# Side-chain recognition between a minibinder and a Paenibacillus YmaF family protein

The target was a YmaF family protein from Paenibacillus, possibly a single domain of it: MDKESAMPQQKVREQPAHAHFYRAVTSVSLGHSHILEFYVYPANGDAYDGHQHNYQGHTMVNRGHFHRVIGTTGPAIPLPDGSHIHEVYDRVDDEPFSFQGGYYSTETGIPRHEHTFEGPTGPGIGYWPPGW

The starting design was a minibinder of 76 residues: NAEERWNAAMRAIALQNILSDDVLPYIRSEEQLEEVKRRLRELFAQFTVRTPEDFAEMQRRGRELFAEIRREWEAR

Modelled complex:
């Protein structure tokens, strides 16, 4: 009764490698918000295994600056059509960046501030590449 | 079409990573930024990404290209 420890989940099915597109508008902070658009990093997974994706990116510019983001999605959420999404809830890095003196650097004309963002990714984007 | 969308996503992610980690601290103008984006996209169009090793190689080549672009700027 001890062979069930060799459960074939490690080999039962290739889990598809896929990414998701994410788009959101951040919360308002200091009278403004930013648009985020990025792809989450690929992962192997399906709608039911609770997998997550890491991400890194930056907001679009508003009020002369942008913010960097880095984080991890929530677990996979199955949809009725067999696809899945992930919820995101996070905050941008509080350091604003802009062109100043010909470089992207800390924007000094606005204090450090945070925006939150939340919402679902789009569905998976993938073509069964092995080994992710 | 699905493979094309996958590769577009992988190329976009590689560009995200390199811009955020390597490029932005060295950009002195919007023209330089657009040059880097264009050249990285041209390079990445030469790749078909099927494995994490393919992705890592594409990123490595992108970082090498940016180092070359920086040397070009210093020689101007």
């Amino acid at each position: 009764m001890d062979k069930e420890s060799a459960m074939p989940q490690q080999k039962v099915r290739e889990q598809p490698a896929h990414a998701h597109f994410y788009r959101a508008v951040t919360s308002v902070s200091l009278g403004h918000s930013h648009i985020l658009e990025f792809y989450v990093y690929p992962a192997n997974g399906d709608a039911y295994d609770g997998h997550q994706h890491n991400y890194q990116g930056h907001t679009m510019v508003n009020r002369g600056h942008f913010h960097r983001v880095i984080g991890t999605t929530g677990p996979a959420i199955p949809l009725p059509d067999g696809s899945h999404i992930h919820e995101v809830y996070d905050r941008v890095d509080d350091e604003p960046f802009s062109f100043q003196g010909g470089y992207y650097s800390t924007e000094t004309g606005i204090p450090r501030h945070e925006h939150t963002f939340e919402g679902p990714t789009g569905p998976g984007i993938g073509y069964w590449p092995p080994g992710w | 079409n699905a493979e094309e969308r996958w590769n577009a996503a992988m190329r976009a992610i590689a560009l995200q990573n390199i811009l955020s980690d390597d490029v932005l601290p060295y950009i002195r103008s919007e023209e330089q930024l657009e040059e880097v984006k264009r050249r990285l996209r041209e390079l990445f169009a030469q790749f078909t990404v099927r494995t994490p090793e393919d992705f890592a190689e594409m990123q490595r080549r992108g970082r090498e290209l940016f180092a070359e672009i920086r040397r070009e700027w210093e020689a101007r």

Every structure and binding outcome described here came from computation, not experiment.

The site combined strands with loops rich in aromatic residues. Binder helix 1 laid A9, A12 and I13 against target Y39, set W6 among target residues including P42, P129 and W132, and formed hydrogen bonds through Q16, N17 and D21. The following loop and helix 2 met the target around F99 and Y104, while binder V49, P52 and F55 gathered around target W132.

Each mutant was made from, and compared with, the best design so far, called the parent. All substitutions were in the binder.

## A2R + S29D

A2 in helix 1 grazed target G126 and Y127, and loop residue S29 shared a backbone hydrogen bond with target G102. With A2R + S29D, the predicted complex stayed about as strong as before, and the parent was kept. R2 remained peripheral and D29 found no lasting partner. New packing by binder L24 and P25 may have offset the contacts lost around the loop.

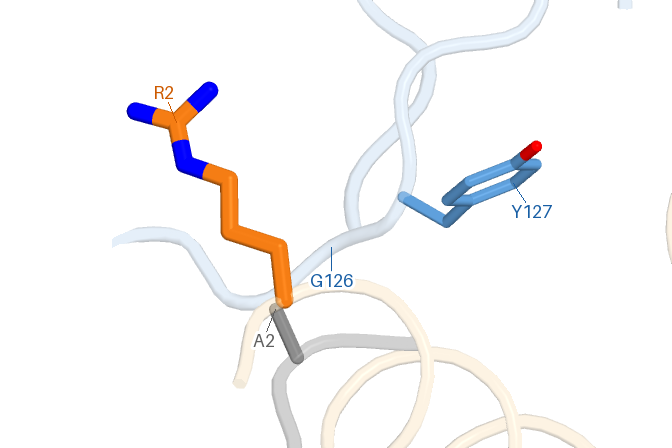
A2R beside target G126 and Y127, with the old side chain gray, the new one orange and target residues blue. These views use one predicted model apiece and draw its polar contacts as dashes; a bond that most other predictions lack is treated as absent in the text.

## Q16E + P52F

Q16 in helix 1 hydrogen-bonded to the backbone of target Y39 and Q56, while P52 in helix 3 lay against target W132. In the calculations, Q16E + P52F appeared to boost binding, and this mutant became the parent. E16 rested on target Q56 and G57 and hydrogen-bonded to H58, whose imidazole is a natural partner for a carboxylate. F52 offered target W132 a broader, aromatic surface. Either substitution could have supplied the gain.

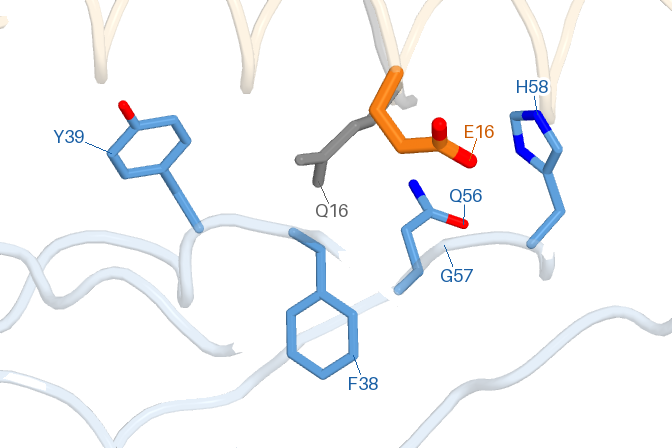
Q16E with target Y39, Q56, G57 and H58.

## E3W + E16H

In helix 1, E3 brushed target W128 and E16 held its hydrogen bond to target H58. As for E3W + E16H, predicted binding suffered severely, and neither substitution was kept. The binder could not be placed reliably. Loss of the carboxylate was a plausible cause, although the bulky tryptophan may have contributed.

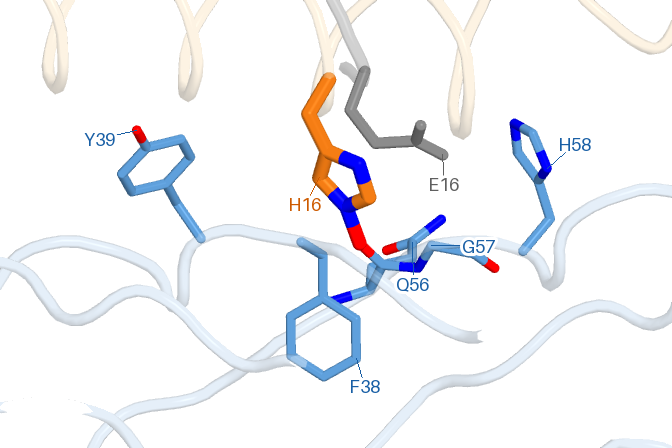
E16H with target Q56, G57 and H58.

## E16Q + I27T

E16, the partner of target H58, reverted to glutamine, while loop residue I27, in slight contact with target F99 and G102, became threonine. The modelled interaction lost much of its strength against the parent. Q16 lay on target F38 without recovering its original hydrogen bonds, and T27 made no persistent contact. Glutamine nearly matches glutamate in size, so charge may have mattered, but the effect of I27T could not be separated.

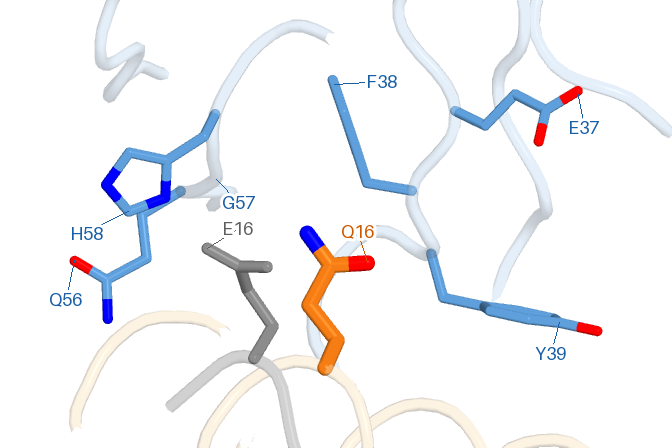
E16Q with target F38, Y39, Q56 and H58.

## I13W + S20Q

In helix 1, I13 nestled against target Y39, Y41 and P42, and the backbone of S20 hydrogen-bonded to target R68. For I13W + S20Q, the prediction was far worse binding. No dependable bound arrangement emerged. An indole may not have fitted the space that isoleucine occupied, though the longer side chain at position 20 was also a candidate.

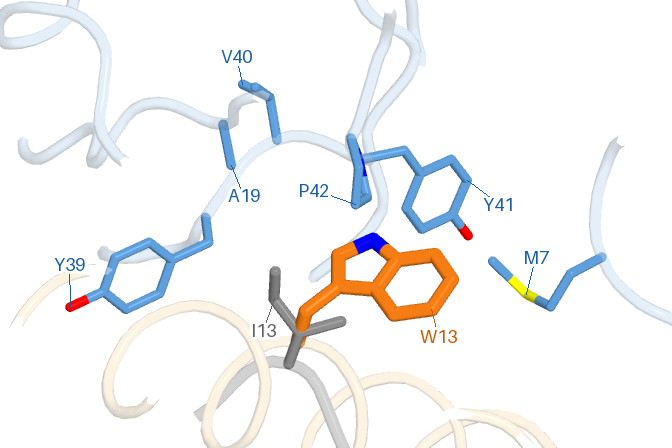
I13W with target Y39, Y41 and P42.

## I13R + R28M

I13 covered the two target tyrosines and P42, whereas loop residue R28 had no regular partner. The substitutions I13R + R28M were predicted to weaken binding greatly relative to the parent. The binder's position was uncertain, leaving no new contacts to interpret. A long, charged arginine was probably a poor replacement for a compact hydrocarbon on this patch.

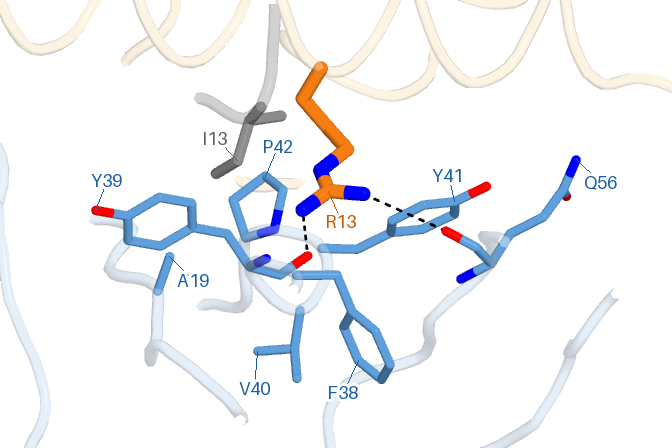
I13R with target Y39, Y41, P42 and Q56.

## E16K + S20G

E16 engaged the target strand from Q56 to H58, and S20, one helical turn away, bonded through its backbone to target R68. Owing to E16K + S20G, the computed complex weakened sharply and had no well-defined geometry. Lysine reversed the charge beside target H58, and glycine tends to destabilize helices, so both may have done harm.

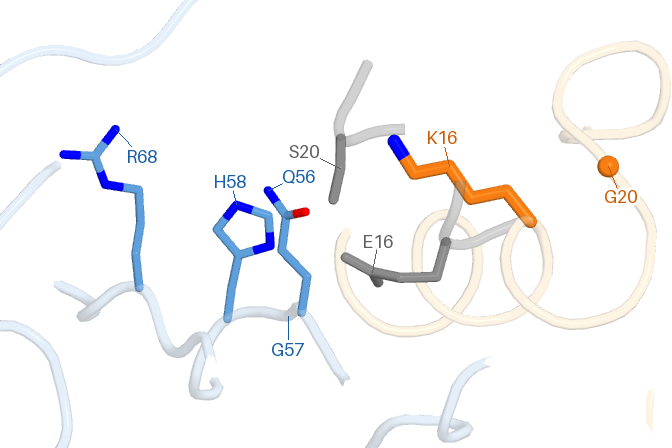
E16K and S20G with target Q56, G57, H58 and R68.

## R28N + E30F

R28 in the loop lacked a stable contact, while E30 in helix 2 leaned on target F99. According to the modelling, R28N + E30F appeared to compromise binding, so the parent stood. N28 skimmed target F99, G101 and G102, and F30 lay against target V61 and F99. These seemingly reasonable contacts did not explain the loss.

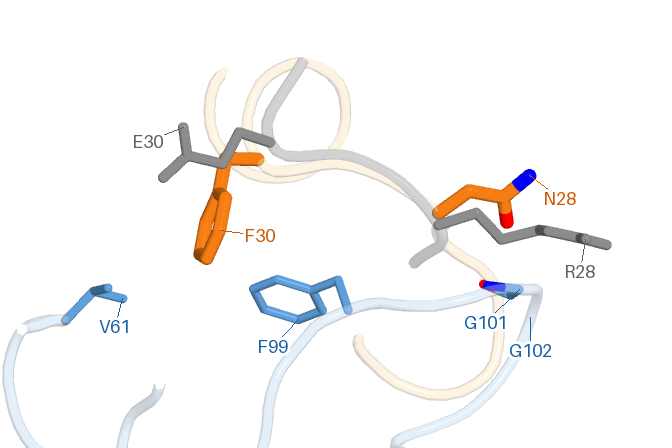
R28N and E30F with target V61, F99, G101 and G102.

## E16D + R28Q

E16 reached target H58 from helix 1, and R28 still had no fixed partner. In the case of E16D + R28Q, predicted binding suffered badly. D16 only grazed target F38, while Q28 settled against target G102. Aspartate retained the charge but was a methylene shorter, and the missing hydrogen bond suggested that reach mattered as well.

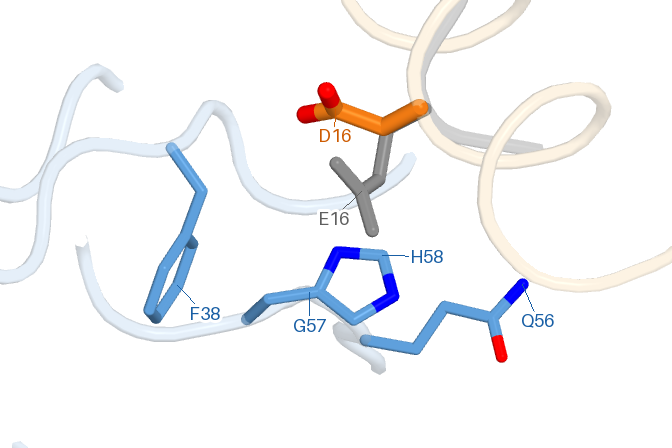
E16D with target F38, Q56, G57 and H58.

## A8R + S20I

In helix 1, A8 made no sustained contact, and S20 met target R68 through its backbone. The modelled interaction of the A8R + S20I mutant gained strength over the parent, and both substitutions were carried forward alongside Q16E + P52F.

R8 only brushed target Y39. I20 exchanged the hydrogen bond for packing on target Q56 and G57, and binder E16 added a bond to the backbone of target H58. Glycine leaves a strand's backbone exposed, so isoleucine may have covered a surface that serine could not. A contribution from R8 was not excluded.

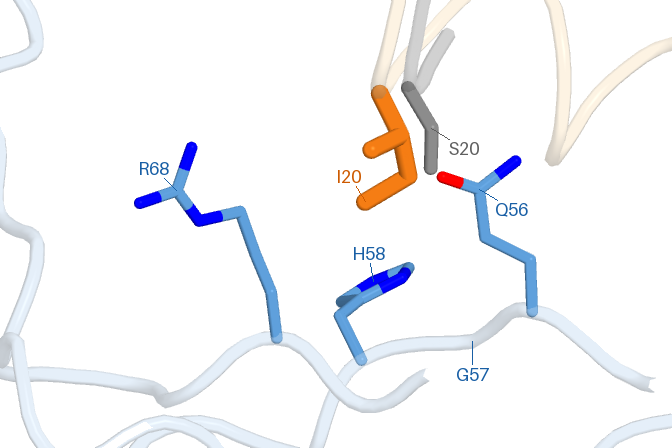
S20I with target Q56, G57, H58 and R68.

## R5I + E30F

R5 in helix 1 lightly touched target I125, as E30 in helix 2 now did target Y104. For R5I + E30F, the computed verdict was worse binding. I5 packed against target I125 and F30 against target F99, so the contacts again offered no explanation. Both mutants containing E30F had lost ground, which cast suspicion on the phenylalanine without isolating it.

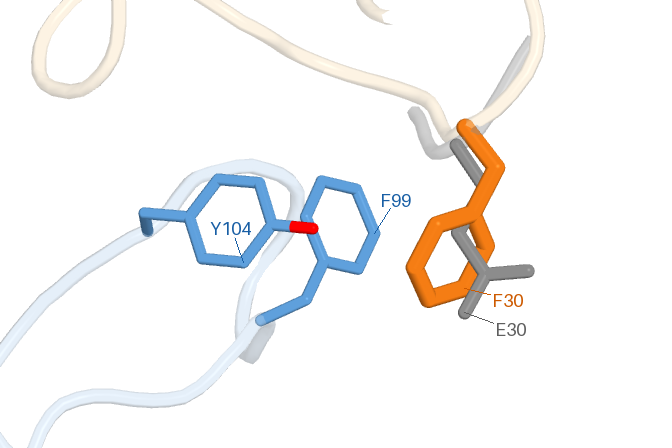
E30F with target F99 and Y104.

## A9V + I13L

A9 and I13, a turn apart on helix 1, shared target Y39, and I13 also met target Y41. With A9V + I13L, binding was predicted to be much weaker than the parent's. No reliable placement was found. Both substitutions preserved hydrophobicity, so shape was the likely problem: valine added bulk and leucine moved the branch point.

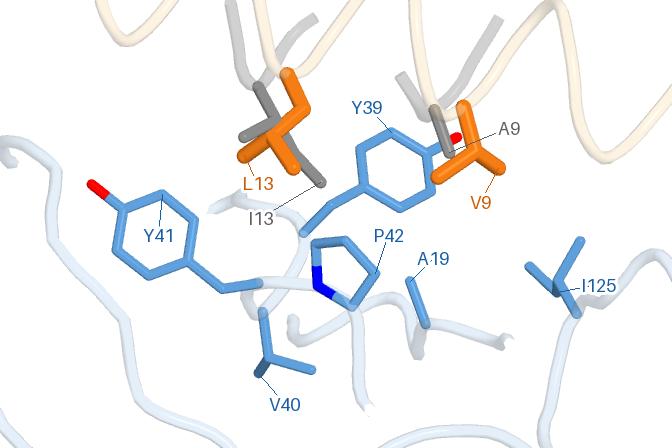
I13L and A9V with target Y39, Y41 and P42.

## I13K + S29Y

I13 rested on target Y39 and Y41, while loop residue S29 lay at the fringe of target F99 and G102. As a result of I13K + S29Y, the predicted complex weakened greatly, and its arrangement was unresolved. Every replacement of I13 had now accompanied a large loss. That pattern suggested a close nonpolar fit, although each mutant had carried a second substitution.

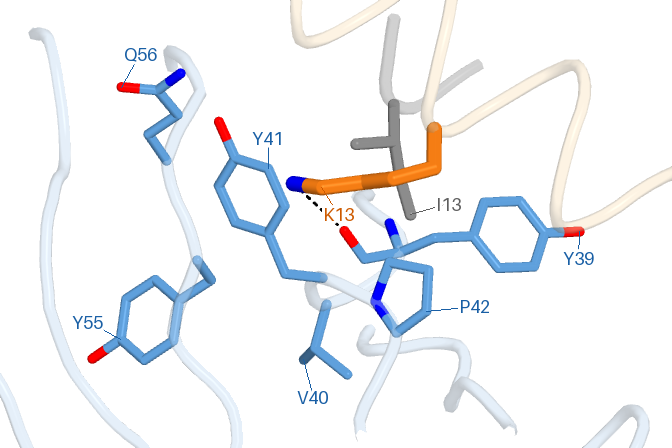
I13K with target Y39, Y41, P42 and Q56.

## E30A + L33Y

In helix 2, E30 skimmed target Y104 and L33 packed against it. In the calculations, E30A + L33Y appeared to boost binding, and the mutant became the parent.

Both new side chains lay on target F99, and Y33 hydrogen-bonded to target H58. Binder E16 gave up its bond to the backbone of that histidine but kept the one to its side chain, while binder L24 and I27 ceased to pack on target Y104. Tyrosine plausibly suited this spot by offering a ring to F99 and a hydroxyl to H58, and the small alanine may have left it room.

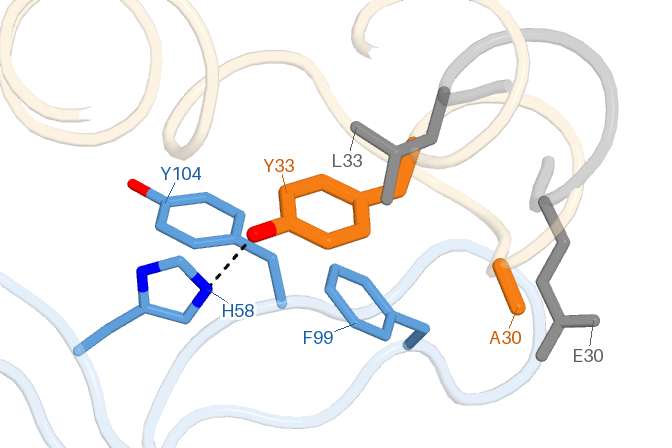
L33Y and E30A with target H58, F99 and Y104.

## N17W + D21Y

In helix 1, N17 hydrogen-bonded to target Y41 and Q56 and also lay against Y41, while D21 bonded to the same glutamine. As for N17W + D21Y, expected binding suffered heavily. W17 packed against both target residues and Y21 against Q56, but the hydrogen bonds were gone. Aromatic bulk apparently could not replace this small polar network.

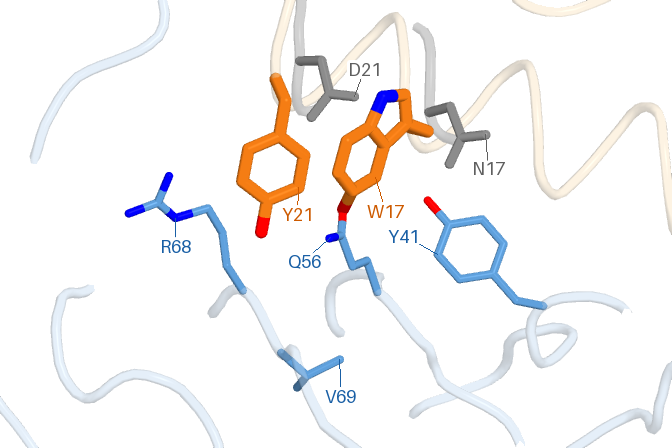
N17W and D21Y with target Y41, Q56 and R68.

## A9V + F52H

A9 in helix 1 sat against target Y39, and F52 in helix 3 against target W132. The modelled interaction of the A9V + F52H mutant lost a great deal of strength against the parent. V9 kept its contact, and H52 added hydrogen bonds to the backbone and side chain of target W132, but binder D21 lost its bond to target Q56. Valine, present in an earlier large loss, may have displaced helix 1. Alternatively, the more polar histidine may have been a poorer partner for the tryptophan.

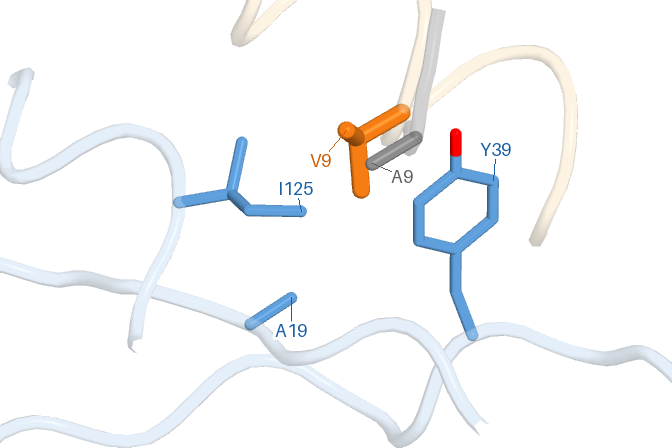
A9V with target A19, Y39 and I125.

## The resulting design

The best design combined A8R + Q16E + S20I + E30A + L33Y + P52F. Its interface was modelled with confidence, and it was predicted to bind far better than the starting design.

Its sequence was: NAEERWNRAMRAIALENILIDDVLPYIRSAEQYEEVKRRLRELFAQFTVRTFEDFAEMQRRGRELFAEIRREWEAR

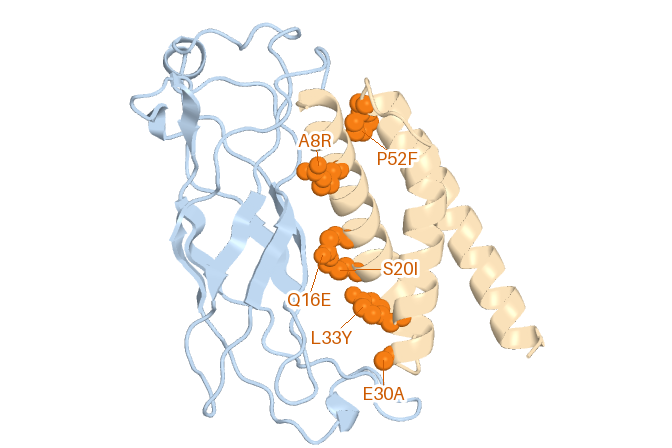
The whole final complex, with the target pale blue, the binder pale orange and side chains that differ from the start as orange spheres.

## What the target wanted from a binder

The predictions favored a closely fitted helix 1, although paired substitutions left the preference at any single position an inference. Its nonpolar face used small alanines at 9 and 12 against target Y39, and isoleucine at 13 across target Y39 and Y41. Farther along, the favored residues were a glutamate at 16, long enough to reach target H58, an isoleucine at 20 over target Q56 and G57, and compact hydrogen-bonding side chains at 17 and 21 around target Q56.

On helix 2, the models favored alanine at 30 together with tyrosine at 33, engaging target F99 and H58. Binder W6, M10, V49, F52 and F55 formed a hydrophobic cluster around target W132, while binder L24 and I27 covered target F66 and F99, respectively. Of that cluster, only position 52 was varied.

The predictions argued against replacing I13, even with leucine, against enlarging A9, and against shortening E16 or removing its negative charge. Aromatic residues at 17, 21 and 30 and histidine at 52 also accompanied losses. Added packing or hydrogen bonds did not by themselves ensure better predicted binding, which appeared to depend on preserving the shape and polar contacts of helix 1.